Designing a nanobody against a lipocalin-like protein

The target, a lipocalin-like protein from Larkinella arboricola: MRDIDFINRQYEVSYNIDSTKGMDSARIAGLLNAKTVLNFLEGGQGTVHTQWGMVSKDSSFNWKLQEDQLVINDQSYTVEKLFKGYKLKSDAEMLIFRQQP

The starting nanobody: QVQLQESGGGLVQAGGSLRLSCAASGTISSFVRTGWYRQAPGKERELVAGIYSSGRTTYADSVKSRFTISRDNAKNTVYLQMNSLKPEDTAVYYCAARWTGLLPPDYWGQGTQVTVSS

Backbone model:
Amino acid sequence: MRDIDFINRQYEVSYNIDSTKGMDSARIAGLLNAKTVLNFLEGGQGTVHTQWGMVSKDSSFNWKLQEDQLVINDQSYTVEKLFKGYKLKSDAEMLIFRQQP
Amino acid sequence: QVQLQESGGGLVQAGGSLRLSCAASGTISSFVRTGWYRQAPGKERELVAGIYSSGRTTYADSVKSRFTISRDNAKNTVYLQMNSLKPEDTAVYYCAARWTGLLPPDYWGQGTQVTVSS
């Protein structure tokens, strides 16, 4: 797994629904209707765009590959390649990255 | 709806200790990470310590070995034990929780002031 496998690629993120326990109903509806797209850039940089209906937010993240793991900010994930994306697992969550067209 | 309330802040002499508490109205262990942030006047808010749903902890380098984060799931409370306090630890301390590691925290407390005199 190499940096070039991520650089200049976009992924839509799916969250594990079980992690919604304890949220209020309005927040759960927002999360389920959210579209979150990660854009991996050179120099260990990246952007996150999250859209909730008519509202959106942009933020940034840092990333690096360390051994067999993808580190995003301070969270390490093991990475399993899927047909069109990746499955990321940490000790705390599981995410699906689906490659954008 | 989850609400977070901090307590335990105050004035303490350098070298002293304080214990902060963050009580949650929801199930605290269901968040991917609950943590403590601090913001000194004129500075950006920074992560101090976090505890993951797995129980794994993380600390800012500036507080490592001096601060300890812990969680009591039965009381729905997260603690920050702060030992060997320094004047540079002076800040408003916030409890925060997030559903995922990719997004900023979803819930924030109102903050508690910690002042360390020299």

The site combines strand residues such as Val13, Tyr15, Leu38 and Ile72, helical Arg27 and Ile28, and acidic loop residues including Asp24, Asp74, Asp91 and Glu93. Numbering runs sequentially along each chain, without an antibody scheme.

Every binding outcome here is computed from a predicted structure; nothing is measured. Each step alters the working design, the best so far. Initially that is the starting nanobody, which cannot be placed reliably on the target.

1. Binder Arg56, in CDR2, has no dependable contacts. Does R56Y improve recognition of the target? No, predicted recognition worsens. The variant's placement is also uncertain, so contacts cannot explain the loss.

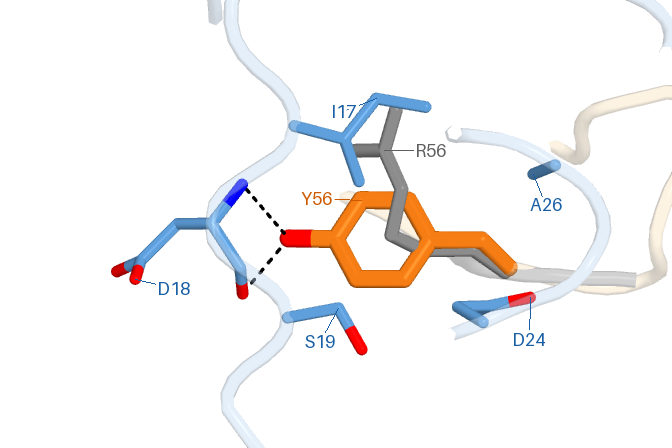
R56Y near target Ile17, Asp18 and Asp24, with the old binder laid onto the new pose, the old side chain gray, the new one orange and target residues blue. These views use one predicted model apiece and draw its polar contacts as dashes; only those that persist from model to model count as bonds in the text.

2. Binder Tyr52, also in CDR2, likewise has no established partner. What would you expect Y52D to do to binding strength? Probably nothing: the prediction is about the same. The nanobody remains unsettled, and Tyr52 stays.

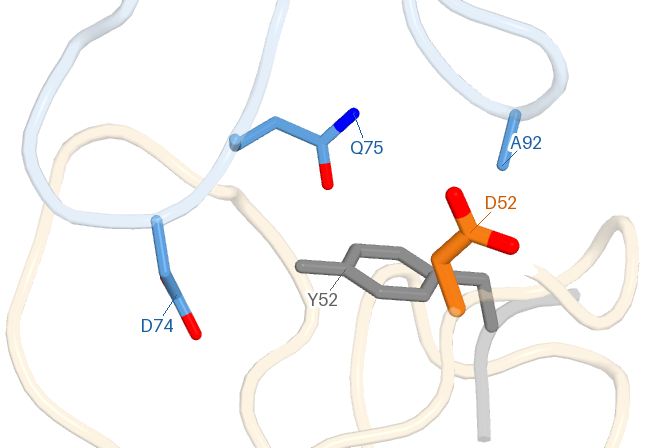
Y52D, with target Asp74, Gln75 and Ala92.

3. Binder Gly101 and Leu102 lie in CDR3, their contacts unknown. Does the G101R/L102I variant gain or lose affinity? It loses predicted affinity. No trustworthy structure emerges, and neither change can be blamed alone.

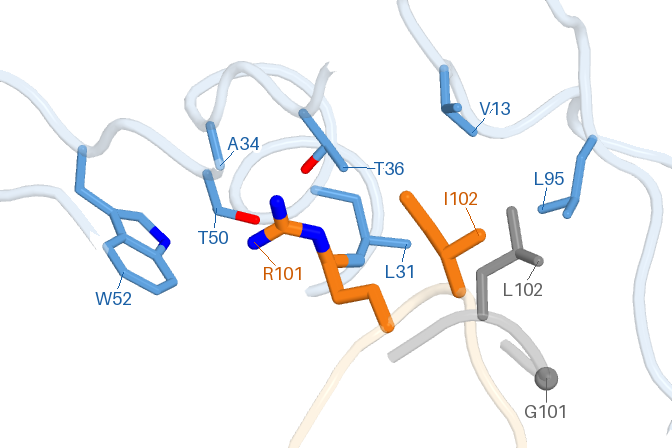
G101R/L102I, with target Val13, Leu31, Trp52 and Leu95.

4. Binder Tyr107 ends CDR3 and has no assignable contacts. Is the Y107L variant expected to keep, gain or lose binding? It is likely to gain, and becomes the working design. The nanobody now has a credible placement, with Leu107 just grazing target Arg27. So faint a contact explains little; perhaps the smaller side chain lets the loop settle.

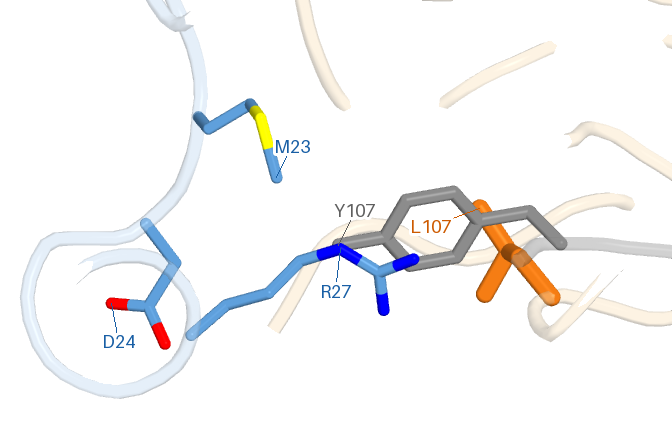
Y107L, with target Met23, Asp24 and Arg27.

5. Binder Tyr52 now hydrogen-bonds to target Asp74 and rests against Gln75. Should we expect Y52N to boost binding? No, expect a decline. The placement becomes uncertain, possibly because asparagine lacks the ring's reach and surface. Y52D may have been harmless because there was no settled interface to disturb.

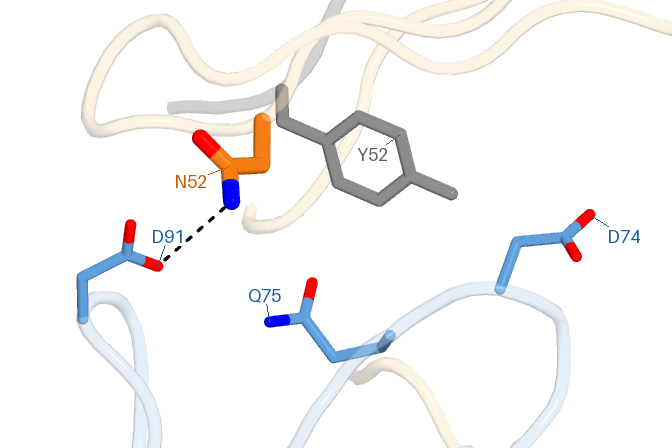
Y52N, with target Asp74, Gln75 and Asp91.

6. Binder Leu102 nestles among target Val13, Leu38, Ile72 and Leu95. Does L102I confer better recognition? No, modelled recognition worsens. The complex loses its definition. Isoleucine is similarly hydrophobic but branches nearer the backbone, which may fit poorly in this version of CDR3.

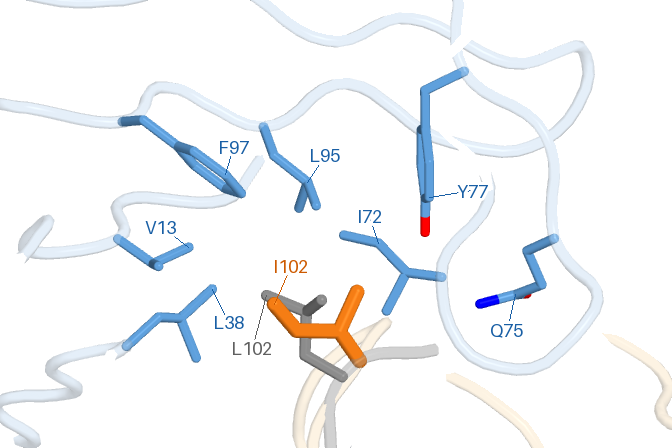
L102I, with target Val13, Leu38, Ile72 and Leu95.

7. Binder Phe31, in CDR1, brushes target Arg27, while binder Trp99, in CDR3, lies against target Met23 and Leu31. What might F31Y/W99L do to binding? It is predicted to strengthen it greatly, and both changes are kept. Tyr31 hydrogen-bonds to target Asp24 and Arg27, and Leu99 meets target Ile28. The backbones of binder Val2 and Gly101 gain hydrogen bonds to target Asp24 and Asn73, respectively. The added hydroxyl and reduced bulk may allow closer seating, though their contributions cannot be separated.

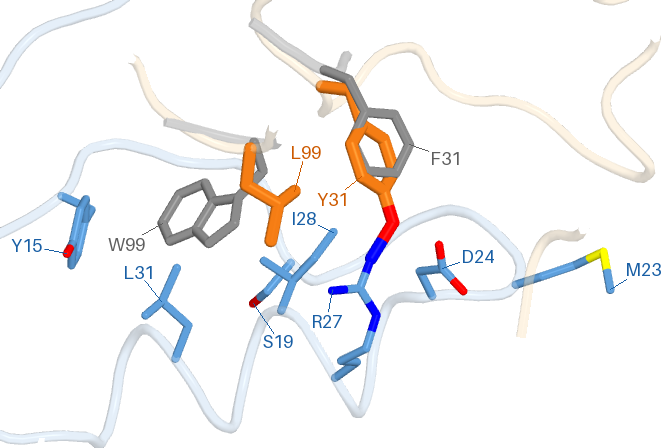
F31Y/W99L, with target Met23, Asp24, Arg27, Ile28 and Leu31.

8. Binder Thr100, in CDR3, touches target Tyr15 and hydrogen-bonds to Glu93. Does T100S gain or lose affinity? It gains computed affinity and joins the working design. Serine preserves both contacts, while binder Leu99 reaches target Ile17 and binder Leu103 reaches target Tyr15. Shedding a methyl group probably lets the loop lie closer without sacrificing the hydroxyl.

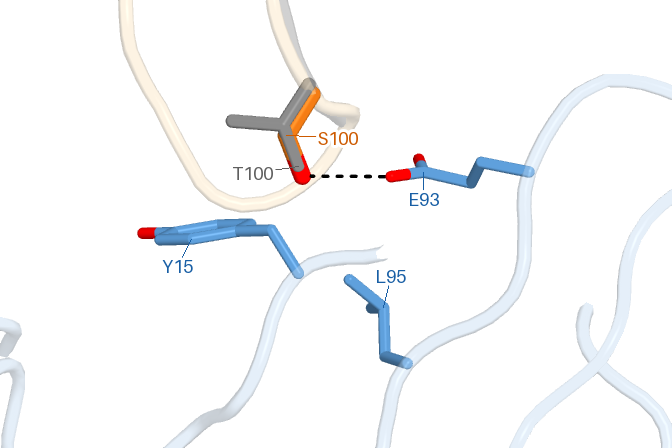
T100S, with target Tyr15, Glu93 and Leu95.

9. Binder Val32, in CDR1, leans on target Glu93, and binder Ser100 engages target Tyr15 and Glu93. Would V32L/S100G keep, gain or lose binding? It is likely to lose a great deal. Leu32 contacts target Ala92 and Glu93, but Gly100 hardly reaches its partners. Despite new contacts elsewhere, binder Ser30 and Tyr31 lose their hydrogen bonds. The missing hydroxyl, the larger leucine or both may be responsible.

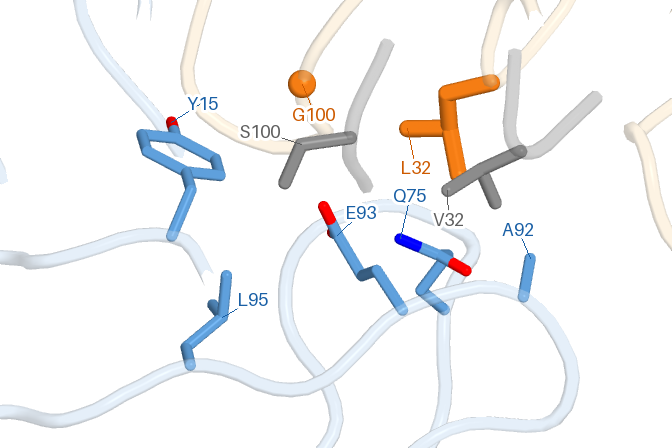
V32L/S100G, with target Tyr15, Ala92 and Glu93.

10. In CDR1, binder Gly26 skims target Met23, and binder Ser30 hydrogen-bonds to the backbone of target Asp18. Should G26V/S30P boost binding? No, a decline is expected. Val26 packs against target Met23, Pro30 meets target Ile28, and CDR3 adds contacts. These gains may not repay the lost hydrogen bond or a more constrained backbone.

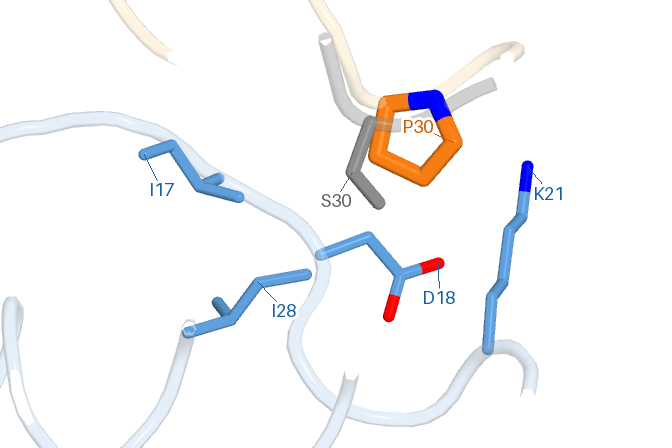
S30P, with target Ile17, Asp18 and Ile28.

11. Binder Leu103, in CDR3, sits against target Tyr15. Does L103W improve recognition? No, predicted recognition worsens sharply. No reliable binding arrangement remains, suggesting that the indole ring is too large for this space.

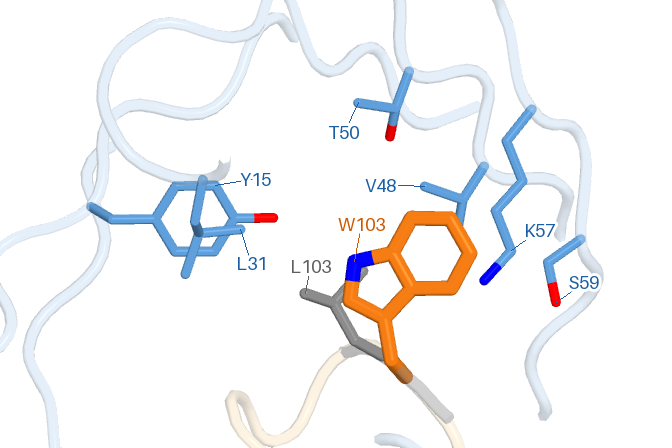
L103W, with target Tyr15, Leu31, Val48 and Ser59.

12. Binder Ser30 bonds to the backbone of target Asp18. What would you expect S30G to do to binding? Probably weaken it. Gly30 only grazes target Ile17, and binder Leu99 loses that same partner, although other contacts appear. Together with step 10, this suggests that the serine's hydrogen bond is worth more than extra packing elsewhere.

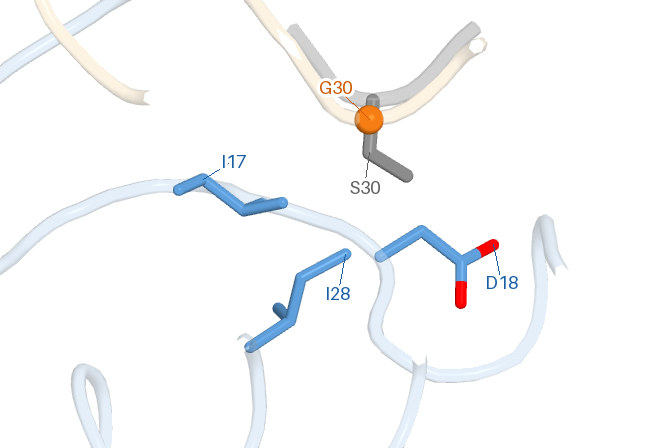
S30G, with target Ile17, Asp18 and Ile28.

13. Binder Thr58, in CDR2, makes no consistent target contact. Does T58N gain or lose affinity? Neither; predicted affinity is essentially unchanged, and Thr58 stays. Asparagine finds no lasting partner either, as might be expected at the margin of an interface.

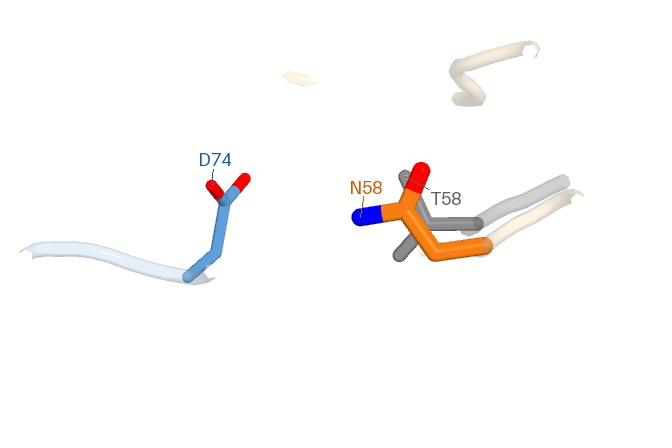
T58N, with target Asp74.

14. Binder Thr58 remains unengaged, while binder Leu102 now contacts target Val13, Tyr15, Leu38 and Ile72. Is T58N/L102I expected to keep, gain or lose binding? It is likely to keep it, and the working design stands. Ile102 retains those partners, Asn58 hydrogen-bonds to target Asp74, and binder Leu99 loses target Ile17. The loop may tolerate isoleucine better than in step 6, or the new bond may offset its cost.

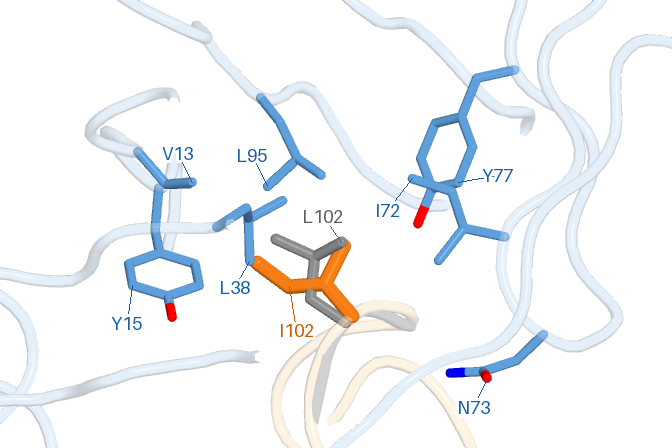
L102I, with target Val13, Tyr15, Leu38 and Ile72.

15. Binder Ser54, in CDR2, hydrogen-bonds to target Asp91, and binder Ser100 bonds to target Glu93 beside Tyr15. Should we expect a boost from S54K/S100R? No, expect a steep decline in binding. The nanobody can no longer be placed with confidence. Although positive charges complement acids, these long side chains probably cannot fit where one or both serines sit.

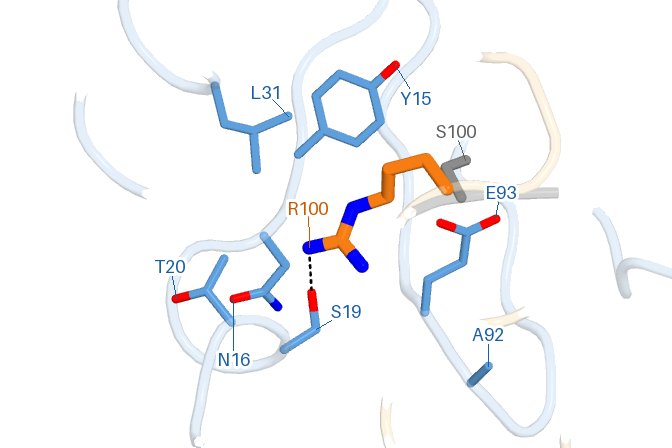
S100R, with target Tyr15, Ala92 and Glu93.

16. Binder Tyr52 rests on target Gln75 and Ala92, while the backbone of binder Gly101 bonds to target Asn73 and Glu93. Does Y52I/G101L confer better recognition? No, modelled recognition is far worse. Ile52 meets target Asp91 and Ala92; Leu101 meets target Gln75 and Ala92 but loses the Asn73 bond. The nanobody shifts, and its Val2 and Ser30 lose their hydrogen bonds. Crowding at position 101 or loss of the ring could be the cause.

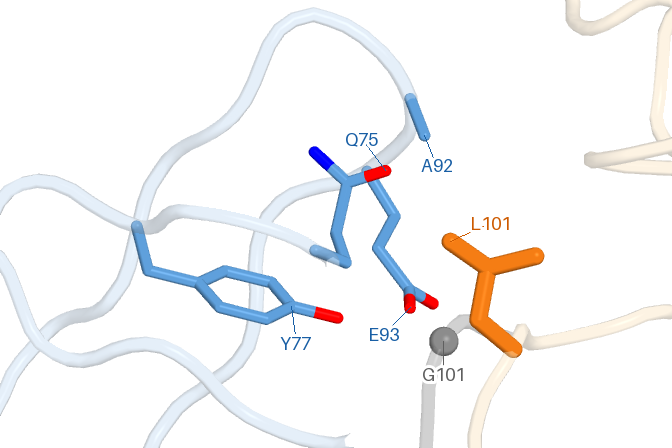
G101L, with target Gln75, Tyr77, Ala92 and Glu93.

17. Binder Tyr31 hydrogen-bonds to target Asp24 and Arg27, while binder Ser53, in CDR2, scarcely reaches target Ala92. Does Y31E/S53L gain or lose affinity? It loses predicted affinity heavily. Glu31 forms a salt bridge with target Arg27, and Leu53 remains marginal. The nanobody moves, losing contacts through its Val2, Ser30 and Leu99. Repulsion between glutamate and target Asp24 is plausible, though S53L may contribute.

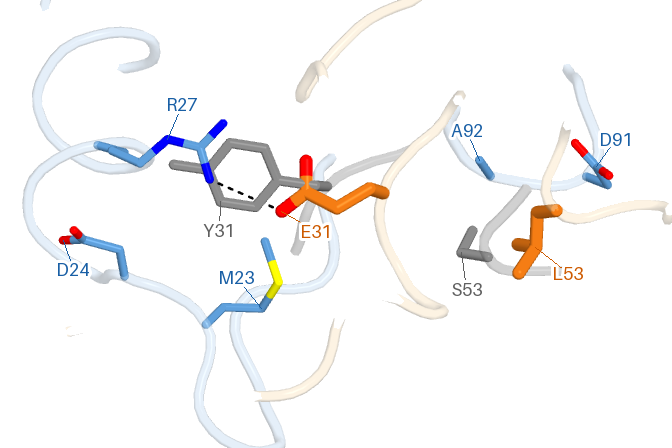
Y31E/S53L, with target Asp24, Arg27 and Ala92.

The best design carries F31Y/W99L/T100S/Y107L and is predicted to bind far better than the start, with a confidently modelled interface.

Its sequence: QVQLQESGGGLVQAGGSLRLSCAASGTISSYVRTGWYRQAPGKERELVAGIYSSGRTTYADSVKSRFTISRDNAKNTVYLQMNSLKPEDTAVYYCAARLSGLLPPDLWGQGTQVTVSS

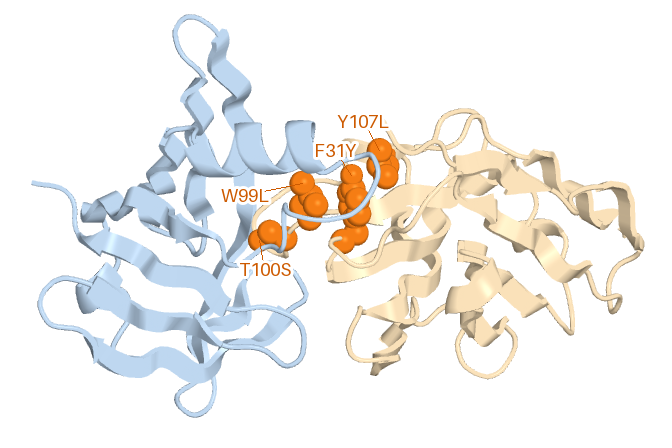
The whole final complex, with the target pale blue, the binder pale orange and side chains that differ from the start as orange spheres.

The predictions favor a CDR3 that covers the target's hydrophobic surface with medium-sized aliphatic side chains. Binder Leu99 lies on target Ile17 and Ile28, binder Leu102 among target Val13, Tyr15, Leu38 and Ile72, and binder Leu103 on target Tyr15. Between them, small residues appear best: Ser100 offers a hydroxyl to target Glu93, and Gly101 offers its backbone to target Asn73 and Glu93. Leucine is also preferred to tyrosine at binder position 107, despite making little contact.

Around this core, the predictions favor neutral hydrogen-bonding side chains: binder Ser30 for the backbone of target Asp18, Tyr31 for target Asp24 and Arg27, and Ser54 for target Asp91. Binder Tyr52 adds aromatic packing. Modelled salt bridges join binder Arg33 and Arg98 to target Asp74, binder Arg56 to target Asp91, and binder Asp106 to target Arg27, though no step tests them in the settled interface.

The predictions disfavor tryptophan at binder position 103 and loss of the serine at 30. Less certainly, because the changes come in pairs, they disfavor long basic residues at 54 and 100, glycine at 100, bulk at 101 and an acid at 31. A close fit that preserves the existing hydrogen bonds appears to count for more than added bulk or charge.